User: The target is a bacterial cupin domain-containing protein: MLRITIPPKKKLEIHKHPEINAGVLLSGALTVISEKNDTLYLKKGDPIVELVNTWHYGENEGDIPAEIIVFYAGIEGIPITVLKH
The starting antibody Fv is: VH: EVQLQESGPSLVKPSQTLSLTCSVTGDSISYRIWSWIRKFPGNKLEYMGYINFEGSAEYHPSLKSRISITRDTSKNQHYLQLSSVTTEDTATYYCANLHNGYWGEGTLVTVSA VL: DIVLTQSPATLSVTPGDSVSLSCRASQSISNKLHWYQQKSHESPRLLIKYADVLESGIPSRFSGSGSGTDFTLSINSVETEDFGMYFCQQSQERIFTFGGGTKLEIK
Where is the site?

Advisor: It centres on the target's strands and loop from Ile33 to Tyr41, flanked by Lys11, Ile14, Trp55, Tyr57, Glu59, Glu61 and Lys84. The structures and the effects of each change are computed, not measured. Numbering is sequential along each chain. Each step builds on the best design so far, and only improvements carry forward.

User: Heavy-chain Phe53 nestles against target Ile14, Ser34, Glu35, Trp55 and Tyr57; light-chain Arg94 touches target Lys36 and Asn37. How does asparagine in place of Phe53, with serine in place of Arg94, compare with the start?

Advisor: Predicted affinity falls far short. Ser94 keeps a backbone hydrogen bond to target Asn37, but Asn53 only grazes the target. Lost aromatic packing is a likely cause, though neither change is isolated.

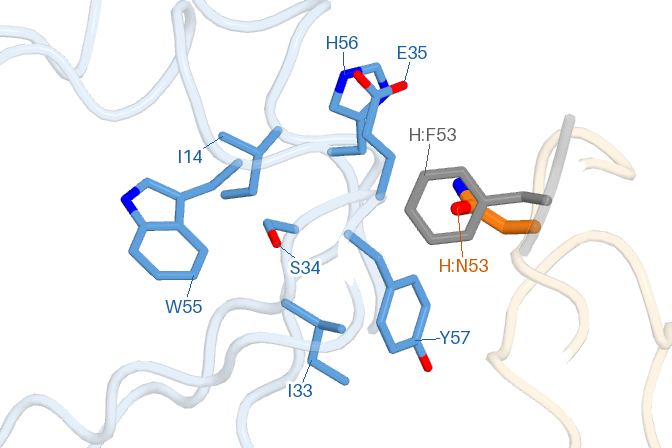
Asparagine (orange) in place of heavy-chain Phe53 (gray), with target residues including Trp55 and Tyr57 in blue. The close-ups each come from a single predicted structure, whose polar contacts are dashed; a bond that most other predictions lack is treated as absent in the text.

User: Heavy-chain Arg32 touches target Lys11 and forms a salt bridge with target Glu59; light-chain Asp52 brushes target Lys43. Which way does glutamine in place of Arg32, with histidine in place of Asp52, push binding?

Advisor: Downward, in the prediction. Gln32 hydrogen-bonds to target Tyr57, and His52 makes no lasting contact. The missing salt bridge may be responsible.

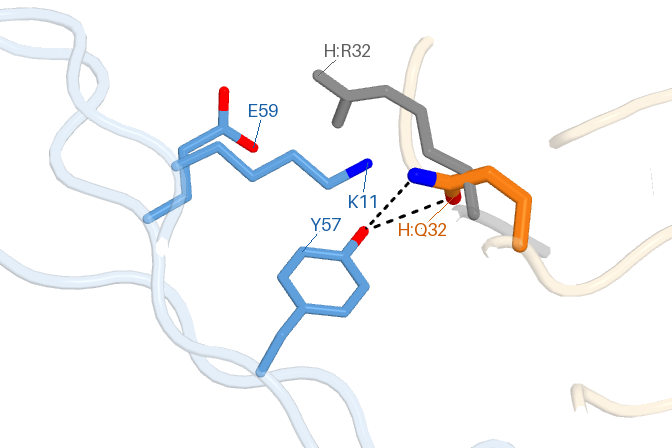
Glutamine in place of heavy-chain Arg32, with target Lys11, Tyr57 and Glu59.

User: Heavy-chain Ile33 lies against target Ile33, Glu35 and Asn37, and heavy-chain Tyr50 against target Lys36 and Asn37. Are leucine and methionine in their respective places an improvement?

Advisor: No, a large predicted regression. The antibody cannot be placed reliably, so contacts offer no explanation.

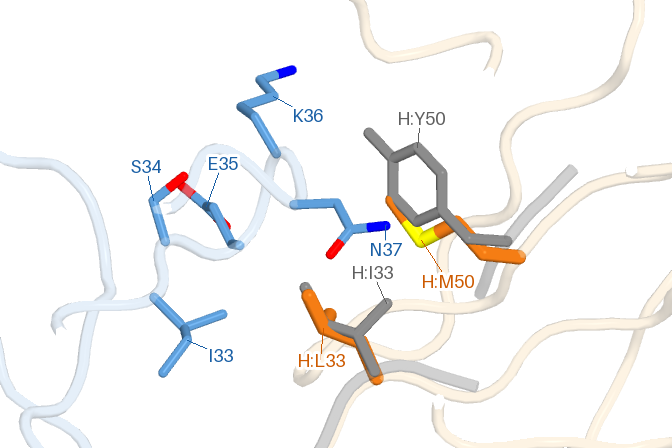
Leucine and methionine in place of heavy-chain Ile33 and Tyr50, with target Ile33 through Asn37.

User: Heavy-chain Tyr50 also hydrogen-bonds to the backbone of target Lys36. How does phenylalanine in its place compare?

Advisor: Predicted affinity closely matches the best design so far. The ring keeps its packing without that bond, suggesting the hydroxyl is dispensable.

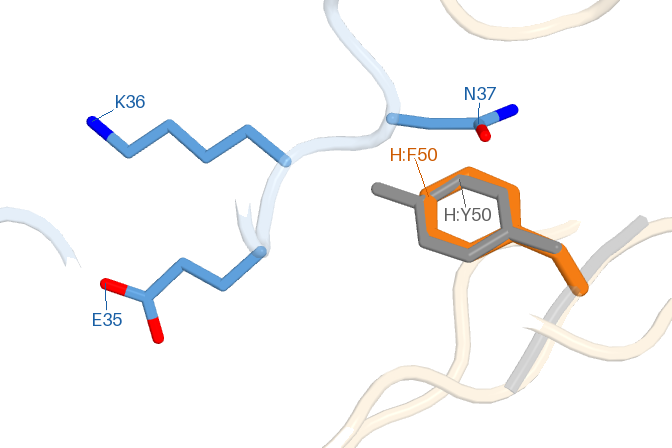
Phenylalanine in place of heavy-chain Tyr50, with target Lys36 and Asn37.

User: Heavy-chain Tyr50 and light-chain Phe96 both touch target Asn37. Where does isoleucine in place of Tyr50, with methionine in place of Phe96, take binding?

Advisor: Modelled binding goes down. Ile50 still touches target Asn37, but Met96 hardly reaches it, and heavy-chain Tyr47 loses its hydrogen bond there. Removing both rings probably loosens the fit around that asparagine.

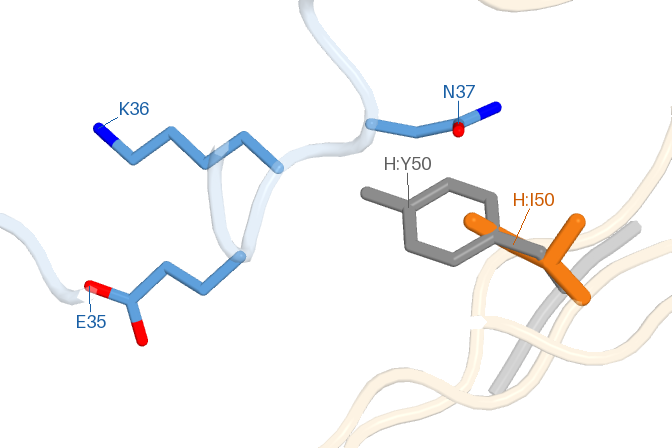
Isoleucine in place of heavy-chain Tyr50, with target Lys36 and Asn37.

User: Light-chain Lys49 pairs with target Glu61, and light-chain Tyr50 rests on target Thr39 and Tyr41. Does glutamate in place of Lys49, with arginine in place of Tyr50, improve binding?

Advisor: No, it is predicted to be far worse, with no dependable bound structure. Charge repulsion from target Glu61 and lost ring packing could each contribute.

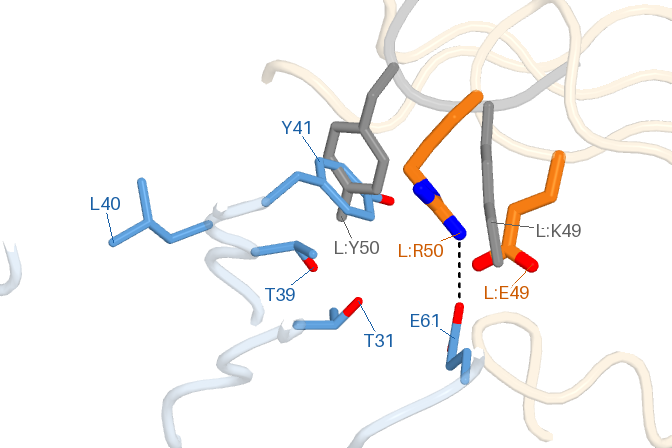
Glutamate and arginine in place of light-chain Lys49 and Tyr50, with target Thr39, Tyr41 and Glu61.

User: How does valine in place of heavy-chain Phe53, the ring against target Trp55 and Tyr57, compare?

Advisor: It falls far short in predicted affinity, and the antibody's placement becomes uncertain. Valine is hydrophobic but probably too small to cover this patch.

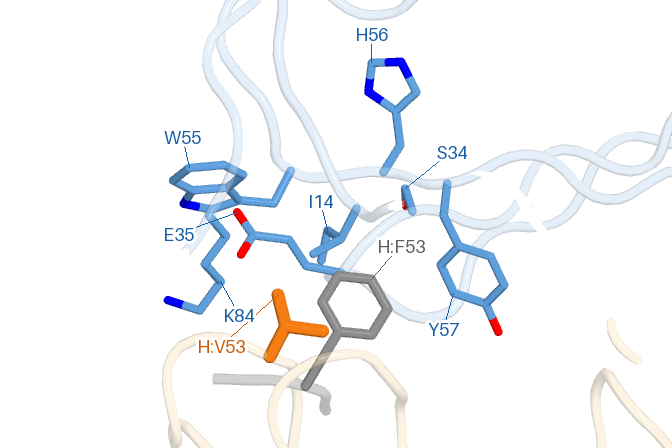
Valine in place of heavy-chain Phe53, with target Ile14, Trp55 and Tyr57.

User: Heavy-chain Asn100 hydrogen-bonds to target Glu59 and Glu61; light-chain Arg94 sits beside the similarly charged target Lys36. Which way does threonine in place of Asn100, with asparagine in place of Arg94, move binding?

Advisor: Nowhere; predicted binding stays about level. Thr100 only skims the glutamates, while Asn94 keeps the backbone bond to target Asn37. Reduced repulsion may offset the lost hydrogen bonds.

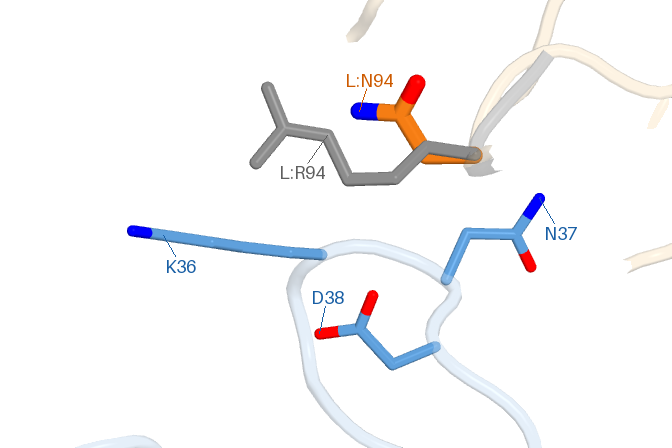
Asparagine in place of light-chain Arg94, with target Lys36, Asn37 and Asp38.

User: Heavy-chain Ile33 and Phe53 together cover target Ile33 through Glu35. Are valine and isoleucine in their respective places an improvement?

Advisor: No, a steep predicted decline, with no trustworthy contacts to read. Losing the ring again seems a likely factor, though Val33 may contribute.

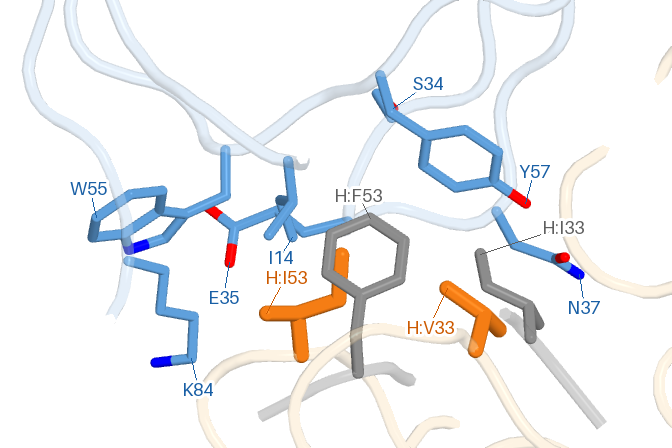
Valine and isoleucine in place of heavy-chain Ile33 and Phe53, with target Glu35, Asn37 and Trp55.

User: Heavy-chain Tyr31 hydrogen-bonds through its backbone to target Lys11. How does glutamate in its place compare?

Advisor: It is predicted to outperform the best design so far, and carries forward. Glu31 keeps the backbone bond and adds a salt bridge to that lysine, which probably explains the gain.

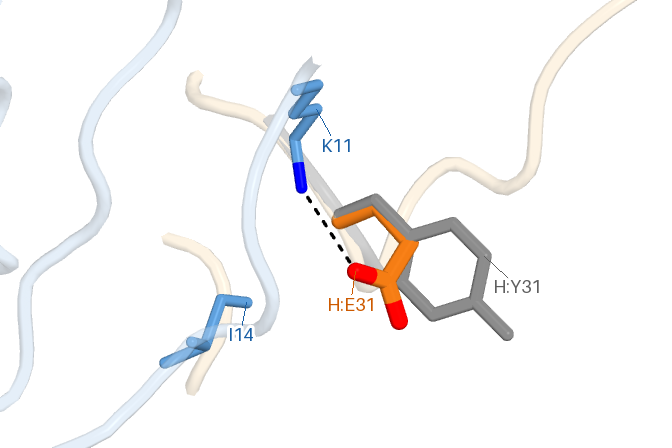
Glutamate in place of heavy-chain Tyr31, with target Lys11 and Ile14.

User: Heavy-chain Ile33 now touches target Ile33 and Asn37. In which direction does tyrosine in its place push binding?

Advisor: Sharply downward, by prediction. Tyr33 adds hydrogen bonds to the target backbone from Ser34 to Asn37, but heavy-chain Tyr47, Asn52 and His99 each lose a contact. The bulky ring may disturb its neighbours' fit.

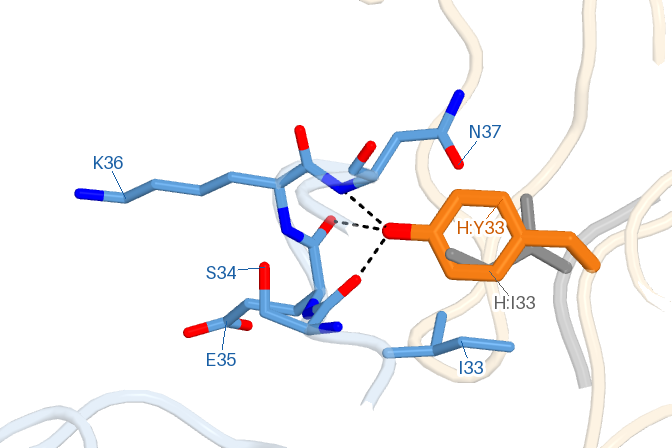
Tyrosine in place of heavy-chain Ile33, with target Ile33 through Asn37.

User: Light-chain Val53 leans on target Tyr41. Is isoleucine in its place an improvement?

Advisor: No; expected binding is neither better nor worse. The same contact remains, and the extra carbon apparently adds little.

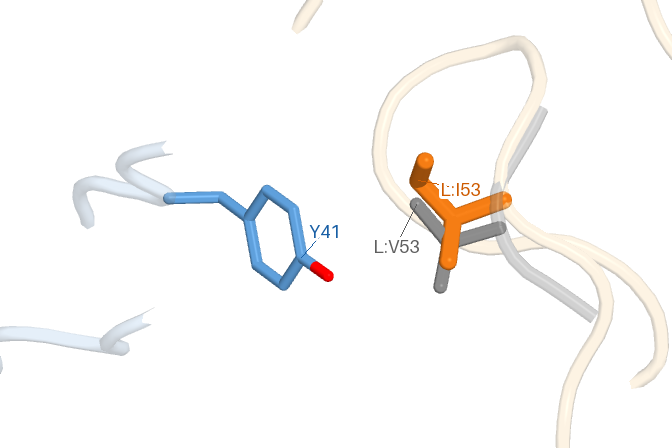
Isoleucine in place of light-chain Val53, with target Tyr41.

User: Heavy-chain Asn100 still bonds to target Glu59 and Glu61, and light-chain Arg94 still adjoins target Lys36. How does arginine in place of Asn100, with serine in place of Arg94, compare?

Advisor: It comes out ahead in predicted affinity, and both changes are kept. Arg100 forms salt bridges with both glutamates, while Ser94 removes a positive charge beside the lysine and retains its backbone bond. Either or both could supply the gain.

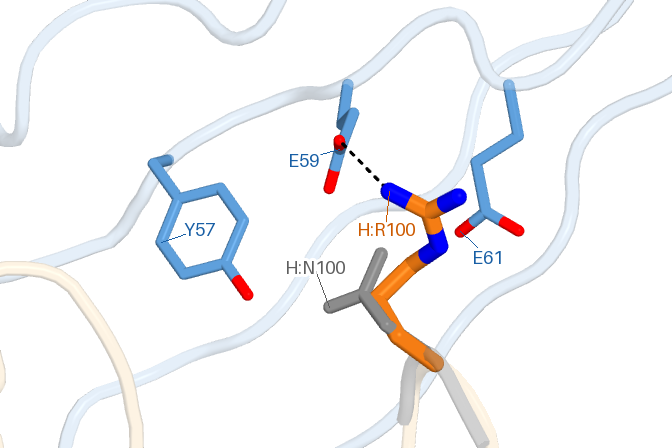
Arginine in place of heavy-chain Asn100, with target Tyr57, Glu59 and Glu61.

User: Which way does arginine in place of heavy-chain Tyr50, which contacts target Lys36 and Asn37, shift binding?

Advisor: Computed binding stays about where it is. Arg50 touches only target Asn37. Heavy-chain Tyr47 loses its hydrogen bond, perhaps balanced by a new one from the heavy-chain Phe53 backbone to target Lys84.

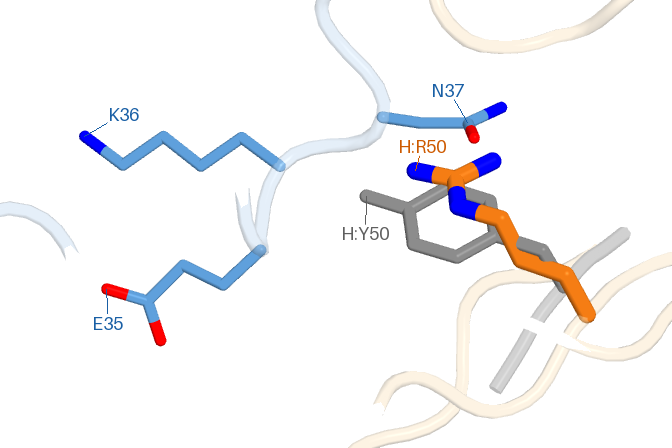
Arginine in place of heavy-chain Tyr50, with target Lys36 and Asn37.

User: Heavy-chain Glu54 touches target Trp55 and Lys84; light-chain Ser94 bonds to target Asn37. Does glutamine in place of Glu54, with asparagine in place of Ser94, improve binding?

Advisor: No, the prediction is essentially unchanged. Gln54 touches only the tryptophan, and Asn94 preserves the backbone bond. The charge on Glu54 appears unnecessary.

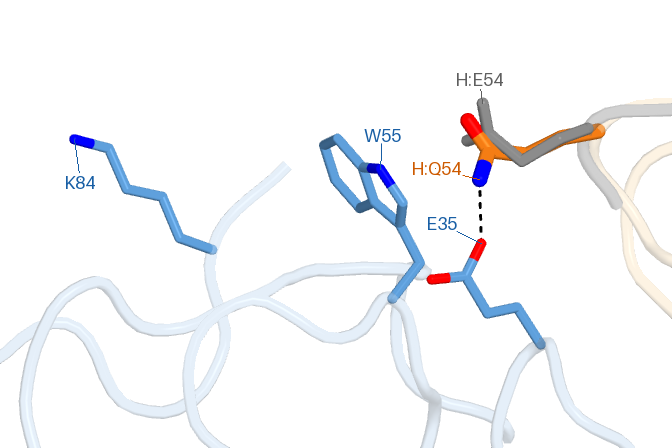
Glutamine in place of heavy-chain Glu54, with target Trp55 and Lys84.

User: Heavy-chain Arg32 pairs with target Glu59, and heavy-chain Asn52 hydrogen-bonds to the backbone of target Glu35. How does leucine in place of Arg32, with methionine in place of Asn52, compare?

Advisor: Predicted affinity is far lower. Leu32 rests against target Lys11 and Tyr57, Met52 scarcely meets the target, and heavy-chain Arg100 loses target Glu61. The likely problem is that these nonpolar side chains cannot replace the polar bonds.

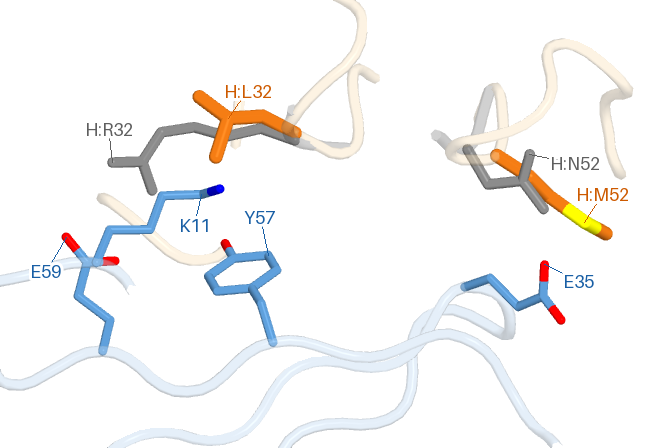
Leucine and methionine in place of heavy-chain Arg32 and Asn52, with target Lys11, Glu35 and Glu59.

User: Heavy-chain Glu54 lies against target Trp55 and Lys84, and light-chain Phe96 against target Asn37. Where does leucine in place of Glu54, with tyrosine in place of Phe96, push binding?

Advisor: Upward, in the prediction, so both carry forward. Leu54 packs against target Glu35, Trp55 and Lys84, while Tyr96 adds hydrogen bonds to the side chain and backbone of target Asn37. Both plausibly help, but their shares are unknown.

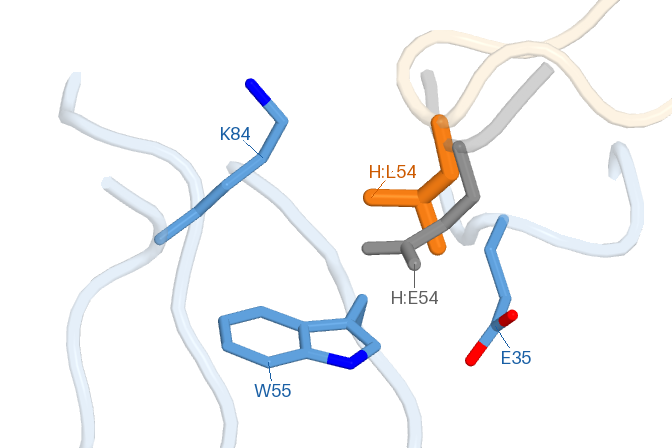
Leucine in place of heavy-chain Glu54, with target Glu35, Trp55 and Lys84.

User: Is tyrosine in place of heavy-chain Phe53, amid target Ile14, Trp55 and Tyr57, an improvement?

Advisor: No; modelled binding is about equal, so phenylalanine stays. Tyr53 keeps the packing and adds hydrogen bonds to the target backbone, while some contacts elsewhere disappear. The ring seems to be what matters.

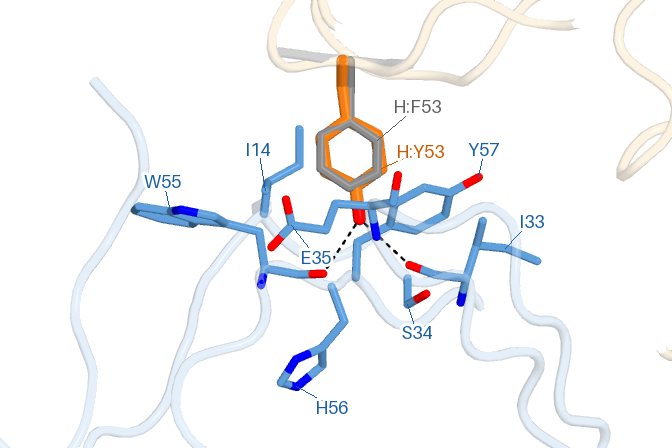
Tyrosine in place of heavy-chain Phe53, with target Ile14, Glu35, Trp55 and Tyr57.

User: Which design is best overall?

Advisor: It is this one: VH: EVQLQESGPSLVKPSQTLSLTCSVTGDSISERIWSWIRKFPGNKLEYMGYINFLGSAEYHPSLKSRISITRDTSKNQHYLQLSSVTTEDTATYYCANLHRGYWGEGTLVTVSA VL: DIVLTQSPATLSVTPGDSVSLSCRASQSISNKLHWYQQKSHESPRLLIKYADVLESGIPSRFSGSGSGTDFTLSINSVETEDFGMYFCQQSQESIYTFGGGTKLEIK
It carries heavy-chain Glu31, Leu54 and Arg100 with light-chain Ser94 and Tyr96. Its interface is confidently modelled, and its predicted binding is far better than the start's.

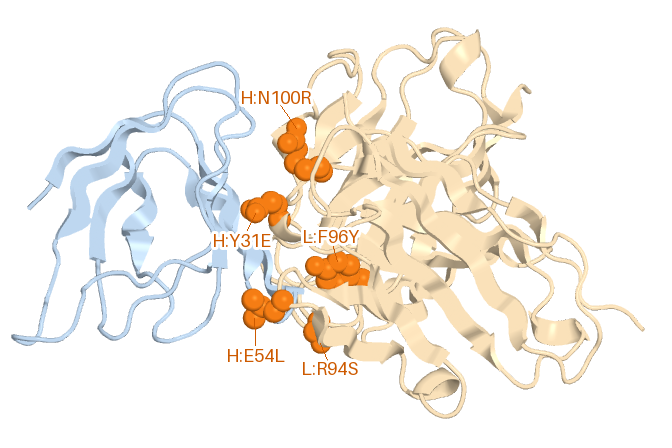
The final complex, with the target pale blue, the antibody pale orange and changed side chains as orange spheres.

User: What does this target want from a binder?

Advisor: The predictions favor an aromatic ring at heavy-chain 53, against target Ile14, Trp55 and Tyr57. Around target Asn37 they favor isoleucine at heavy-chain 33 and hydrogen-bonding partners such as heavy-chain Tyr47 and light-chain Tyr96. They also favor complementary charges: glutamate at heavy-chain 31 for target Lys11, and arginines at heavy-chain 32 and 100 for target Glu59 and Glu61. Leucine suits heavy-chain 54, and a small neutral residue suits light-chain 94, though these, Tyr96 and the arginines are supported only by paired changes.

Heavy-chain 50 and light-chain 53 tolerate some variation. The predictions disfavor losing the ring at heavy-chain 53 or adding one at heavy-chain 33, and paired changes suggest caution in replacing heavy-chain Asn52 or light-chain Lys49 and Tyr50. Extra hydrogen bonds appear to help only when the surrounding fit survives.